User: The target is the Rho-binding antiterminator from Saccharospirillum sp.

Target sequence: MAAYQILDCDLHDYLEIACMHRYDLLVELLSGEQFNARALTTYTAKGKGEYLVLEADAGQQEVRIDRLLAITPLNPKACFGRVTFKP

Starting minibinder: MSEEMENLVYLIKKMNSYFQEGNFRRYRSSRRLVLELVLLIRRKYRRDPLFRRIKELAEKKSKGDDRKYNRESVKLLKKYGFLPQ

Here is the predicted structure of the unmutated complex.
Amino acid sequence: MAAYQILDCDLHDYLEIACMHRYDLLVELLSGEQFNARALTTYTAKGKGEYLVLEADAGQQEVRIDRLLAITPLNPKACFGRVTFKP
Amino acid sequence: MSEEMENLVYLIKKMNSYFQEGNFRRYRSSRRLVLELVLLIRRKYRRDPLFRRIKELAEKKSKGDDRKYNRESVKLLKKYGFLPQ
């Protein structure tokens, strides 16, 4: 059991937790693309939606949250496993 | 600053940002996460001056004055150098 436990979360909370911990994630997109990246923060672009900011080997990139299929923390002590954002 | 205290400061900043944006759904979720983290780490950080103030503010919020809570938590983070003046 991870040292930090969230008992009642909406799905967006997992993004905040991942960013708070700077987790290394396996990121899965609705397109089927997958890649590893470190969670940095989220932000809202006025008129364009909410984005997850990530750090990958190739540099910083952003993913609009409605394009996410799932995230999975890769850290051994992560407080959650694979979380899906779409049914 | 310790990792858990850094995590707590991060969450409070996110909570304050959502409140200022009028994103009250995200604000309420972040507020819940702040309280949960406070409760999780309170034994370890009970003597930390910043933690004690954060805990006091979070507990007072139960009285339903969200505007005061956000104003006071911003003031506190500015005092400790985590937000610009």

Model: All structures here are computed, not measured, as is every verdict on whether a swap strengthens, weakens or preserves binding.

User: What does the first trial, S17E/E21V, do?

Model: It ranks better and becomes the current lead. In the binder's first helix, Glu21 only grazes target Thr44, whereas Val21 rests against it, plausibly a better match for threonine's methyl group. Binder Asn23 also gains a hydrogen bond to Thr44. Neither serine nor glutamate at 17 makes a lasting contact, but the swaps come together, so neither can take sole credit.

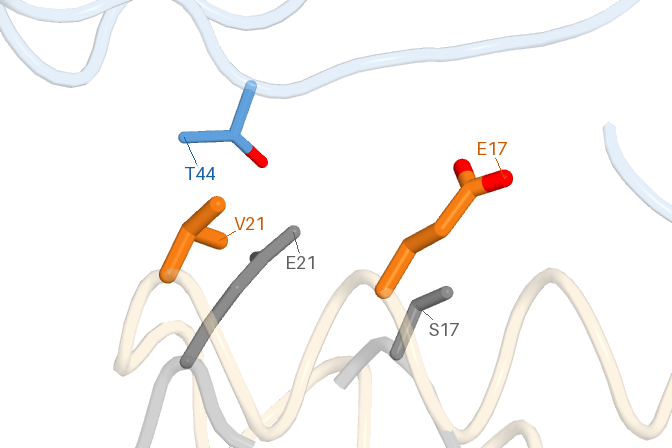
S17E/E21V near target Thr44, with old side chains gray, new ones orange and target residues blue. In every panel, a dashed line is a polar contact in that particular model; the discussion ignores those that don't recur across predictions.

User: What about K14Q, in the same helix?

Model: It is predicted to destabilize the complex greatly. Binder Lys14 hydrogen-bonds to target Thr42, including its backbone, and with glutamine no reliable binding arrangement emerges. In this setting, lysine's reach or charge may be needed.

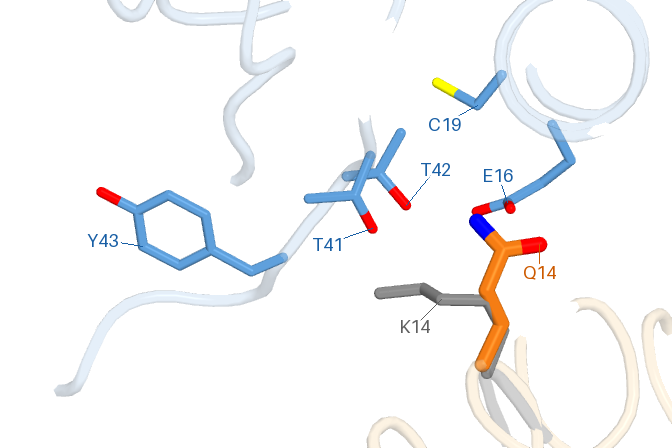
K14Q overlaid on the earlier pose, near target Glu16, Thr41 and Thr42.

User: And R32I, in the second helix?

Model: This ranks far worse. Binder Arg32 forms a salt bridge with target Asp13, which the uncharged isoleucine cannot replace. Binder Asn23 also loses its bond to target Thr44. New links from binder Arg25 to target Asp10 and binder Arg26 to target His12 apparently do not compensate.

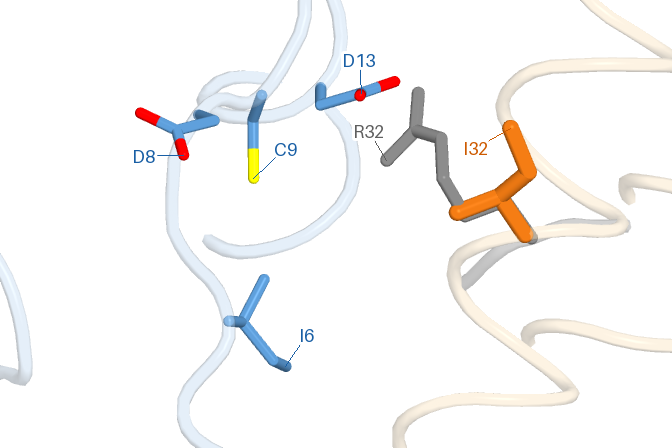
R32I beside target Ile6, Asp8, Cys9 and Asp13.

User: How does Y18K fare?

Model: It is predicted to stabilize the complex and is carried forward. Tyr18, in the binder's first helix, hydrogen-bonds to target Glu16 and Thr42, while Lys18 forms a salt bridge with Glu16. The binder shifts, adding hydrogen bonds from its Val21 backbone to target Lys48 and from its Ser29 to target Asp13. Its Lys14 gives up a bond to target Thr42, and its Asn23 one to target Thr44. A positive charge seems to suit this acidic spot.

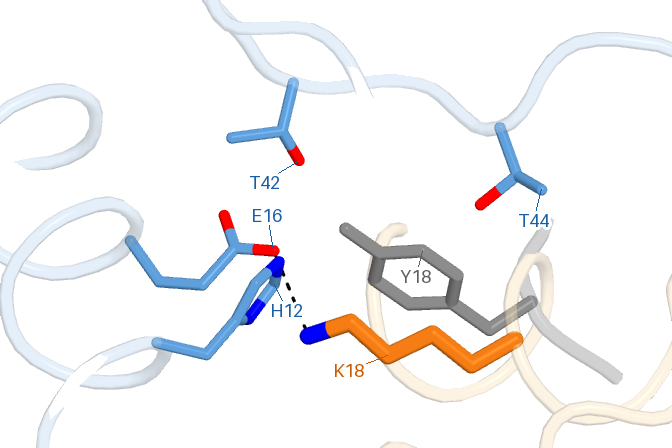
Y18K with target His12, Glu16, Thr42 and Thr44.

User: What happens with K18Q?

Model: The design ranks much worse and has no dependable placement on the target. Glutamine can donate hydrogen bonds, but it cannot reproduce binder Lys18's salt bridge with target Glu16.

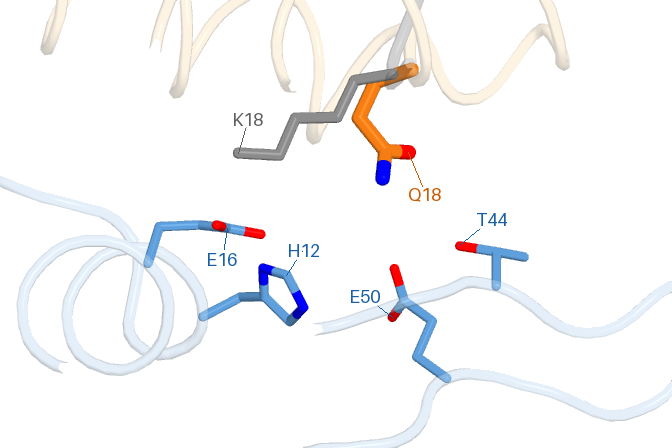
K18Q with target His12, Glu16, Thr44 and Glu50.

User: And V21I/S30E?

Model: The prediction is a strongly destabilized complex. Binder Ile21 still leans on target Thr44 but lacks Val21's backbone bond to target Lys48. In the binder's second helix, Ser30 only brushes target Asp13, whereas Glu30 presses against target Glu16. Repulsion between these acids is a plausible cause, though neither swap is tested alone. A new salt bridge from binder Lys18 to target Glu50 does not rescue the design.

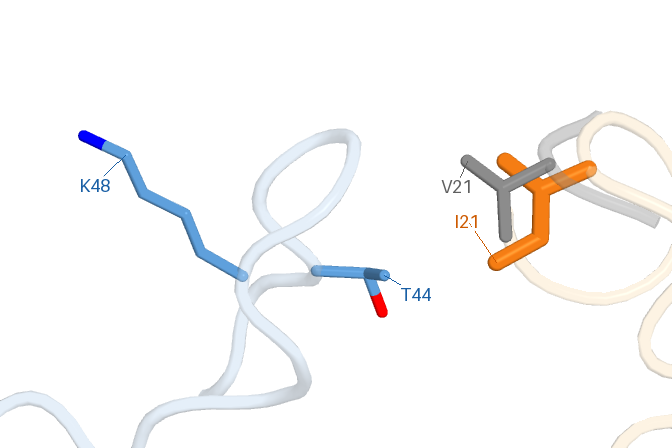
V21I beside target Thr44 and Lys48.

User: What does R26E do?

Model: It ranks far worse, leaving the binder's placement uncertain. Arg26, in the binder's second helix, lies against target His12 and Glu50 and forms a salt bridge with the latter. Reversing its charge probably turns attraction into repulsion.

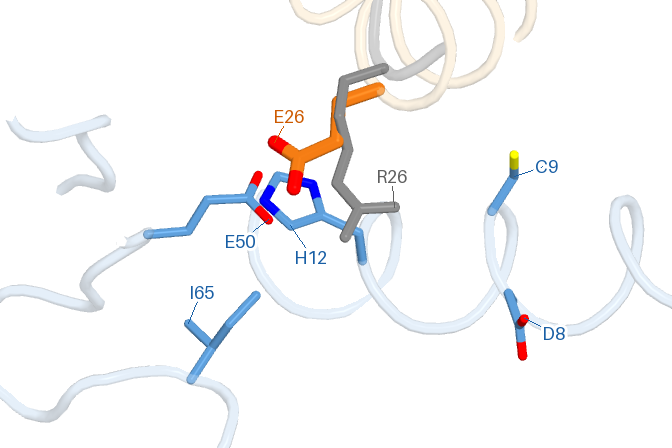
R26E overlaid on the earlier pose, near target Asp8, His12 and Glu50.

User: How about K18M?

Model: Methionine is predicted to destabilize the complex severely, with no reliable docking. It resembles lysine in shape but has no charge to offer target Glu16. Of the residues tried here, tyrosine is workable and lysine does best, which suggests that a long, flexible chain alone is insufficient.

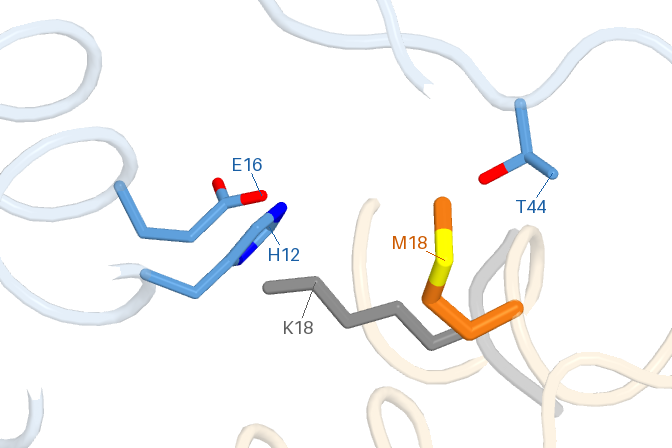
K18M with target His12, Glu16 and Thr44.

User: And E17Q, in the first helix?

Model: It ranks much worse. Binder Glu17 only skims target Thr42 in the current lead, and Gln17 has no persistent contact. So small a change in contacts does not explain the drop.

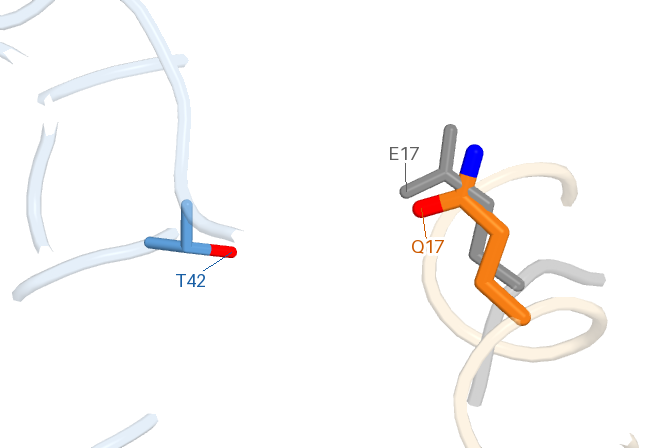
E17Q near target Thr42.

User: What comes of N7W/R26K?

Model: The pair is predicted to destabilize the complex greatly, and no trustworthy arrangement appears. Asn7, in the binder's first helix, sits against target Met20, where tryptophan may be too bulky. Lys26 keeps the charge but may not match arginine's broad, flat tip against target His12 and Glu50. Either swap could be responsible.

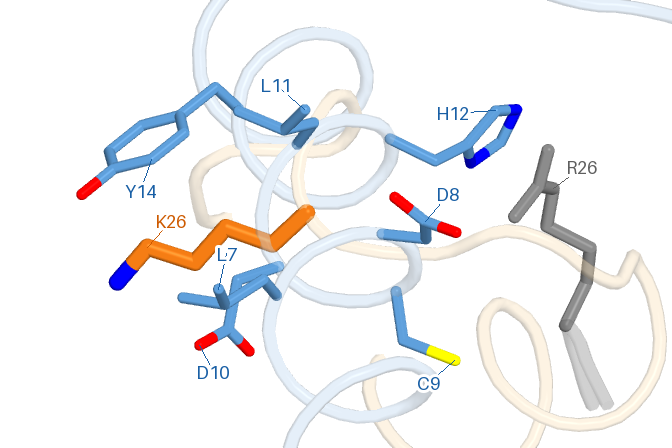
R26K overlaid on the earlier pose, near target Asp8, Asp10 and His12.

User: What about L33I?

Model: It ranks far worse, with no well-defined docking. Leu33, in the binder's second helix, nestles against target Asp13 and Ile17. Isoleucine is the same size but branches next to the backbone, which could spoil the fit or strain the helix.

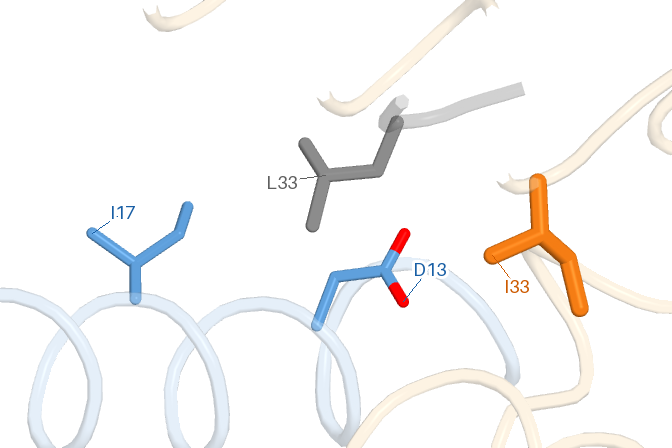
L33I overlaid on the earlier pose, beside target Asp13 and Ile17.

User: And N7L/Y10K?

Model: A large destabilization is predicted, and the binder finds no convincing position. Both original residues touch target Met20. Binder Tyr10 also covers target Cys19 and hydrogen-bonds to target Glu16, combining a flat ring with a polar tip. Lysine lacks that ring, but the effect cannot be separated from that of N7L.

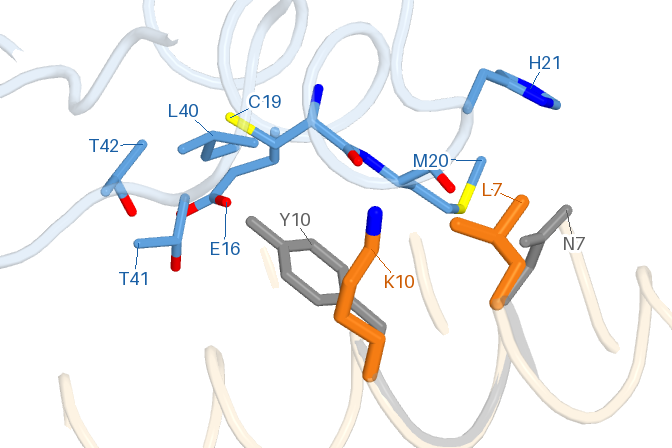
N7L/Y10K overlaid on the earlier pose, near target Glu16, Cys19 and Met20.

User: What does K14Q do in the current lead?

Model: Here it ranks better and is kept. Binder Lys14 touches target Glu16 and hydrogen-bonds to target Thr41 and the Thr42 backbone. Gln14 retains all this and adds hydrogen bonds to Glu16 and the Thr42 side chain, helped perhaps by an amide that both donates and accepts. Binder Asn23 regains its bond to target Thr44, while binder Val21 loses its backbone bond to target Lys48.

The same swap ranks far worse alongside Tyr18, so context matters. Binder Lys18 may now supply the charge near target Glu16, or its shifted pose may suit glutamine.

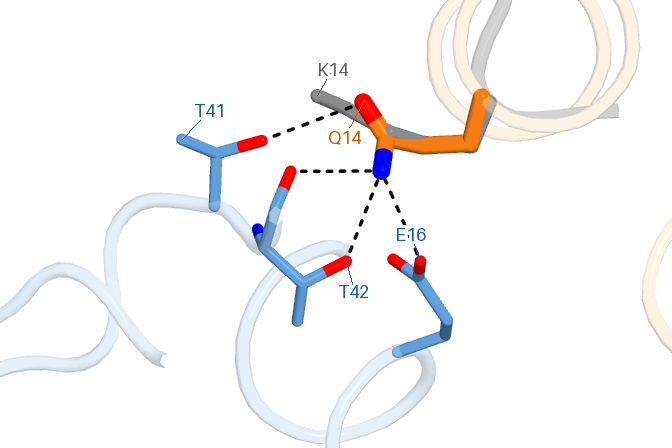
K14Q with target Glu16, Thr41 and Thr42.

User: And Q14R?

Model: Arginine is predicted to destabilize the complex substantially. It forms a salt bridge with target Glu16 and still bonds to target Thr42, but drops the bond to target Thr41. As the binder shifts, its Tyr10 loses the hydrogen bond to Glu16, and its Leu33 moves from target Asp13 to target Ile17. The larger side chain appears to disturb its neighbours' contacts.

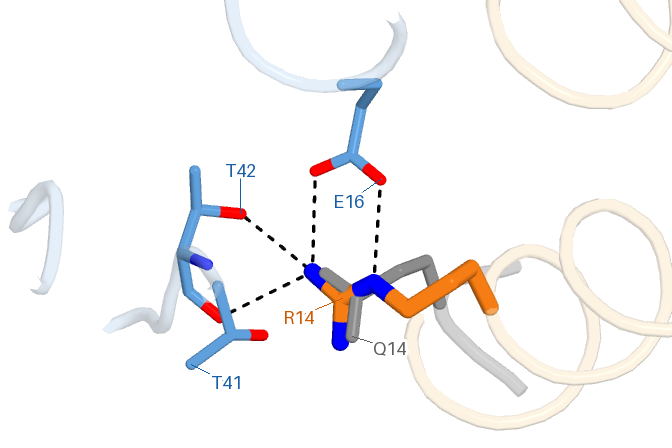
Q14R with target Glu16, Thr41 and Thr42.

User: How does Y45M/K75E fare?

Model: It ranks much worse, without a credible binding arrangement. Binder Tyr45, in the second helix, and Lys75, in the fourth, have no lasting contact with the target, so the interface offers no explanation. An effect on the binder's fold is possible.

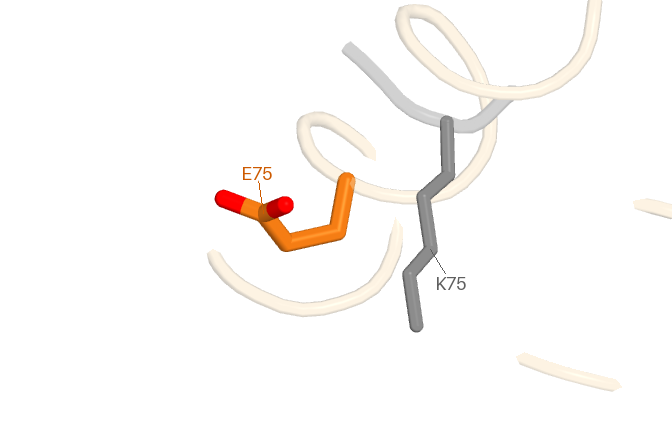
K75E overlaid on the earlier pose, with no target residue close enough to draw.

User: What about Y69M/K75E?

Model: It ranks about the same, so the current lead stays. Neither fourth-helix position engages the target before or after. The pose shifts, bringing binder Tyr10 against target Thr41 and letting binder Lys18 hydrogen-bond to target Thr42. That K75E is tolerated here hints that Y45M drives the previous loss, though it is not tested alone.

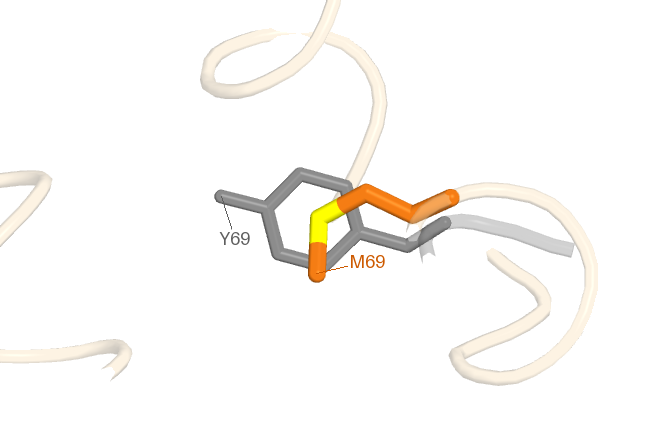
Y69M, with no target residue close enough to draw.

User: And L57I, in the third helix?

Model: The complex is predicted to be far less stable. Neither leucine nor isoleucine here holds any contact with the target, and binder Tyr10 even gains contact with target Glu16 and Thr41. The contacts leave this result unexplained.

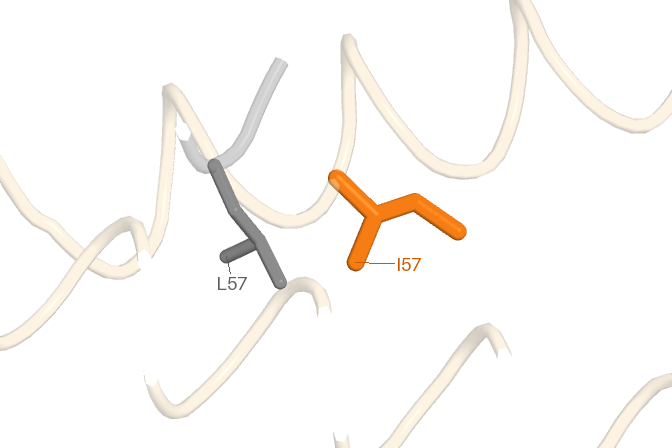
L57I with the old binder overlaid on the new pose and no target residue close enough to draw.

User: What does N23D/S29H do?

Model: It ranks far worse, and the docking becomes uncertain. Asn23, in a binder loop, hydrogen-bonds to target Thr44 and Glu50, and aspartate would put a negative charge beside that glutamate. Ser29, in the binder's second helix, bonds to target Asp13, where histidine may not fit. Either or both could be the cause.

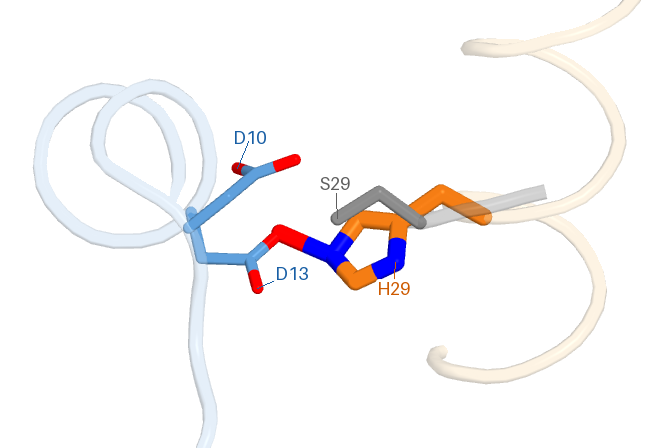
S29H beside target Asp10 and Asp13.

User: And R42E?

Model: Predicted stability is essentially unchanged, and the swap is not kept. Neither arginine nor glutamate at this position in the binder's second helix engages the target, which probably explains why reversing the charge is tolerated.

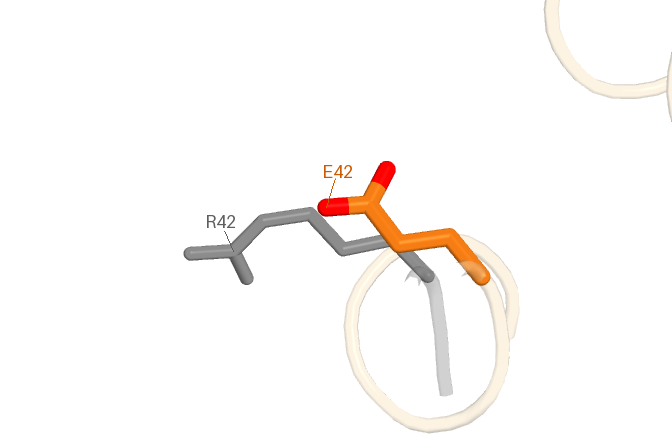
R42E, with no target residue close enough to draw.

User: Which design is best overall?

Model: The one carrying K14Q/S17E/Y18K/E21V. It ranks far better than the start, and its interface is predicted with confidence.

Its sequence is: MSEEMENLVYLIKQMNEKFQVGNFRRYRSSRRLVLELVLLIRRKYRRDPLFRRIKELAEKKSKGDDRKYNRESVKLLKKYGFLPQ

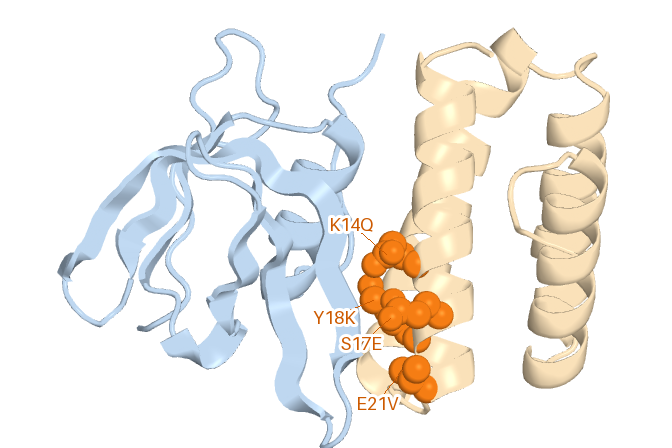
The whole final complex, with the target pale blue, the binder pale orange and side chains that differ from the start as orange spheres.

User: What does this target want from a binder?

Model: The predictions favor positive charges and hydrogen-bonding groups facing its acidic residues. Binder Lys18 pairs with target Glu16, and binder Arg26 with target Asp10 and Glu50. With Lys18 present, glutamine is preferred at binder position 14, linking target Glu16, Thr41 and Thr42. Small, neutral polar residues complete the network: binder Asn23 at target Thr44 and Glu50, and binder Ser29 at target Asp13.

Close packing surrounds these bonds. Binder Asn7, Tyr10 and Leu11 cover target Met20, with the tyrosine also bonding to target Glu16. Binder Val21 meets target Thr44, binder Leu33 meets target Asp13, and binder Leu40 meets target Tyr4.

In the binder, the predictions argue against an acid at 26 and, less certainly, at 23 or 30. They also disfavor arginine at 14, glutamine or methionine at 18, and isoleucine at 32 or 33. Glu17 and Leu57 are best retained too, since even conservative swaps with little or no target contact can be predicted to weaken binding sharply.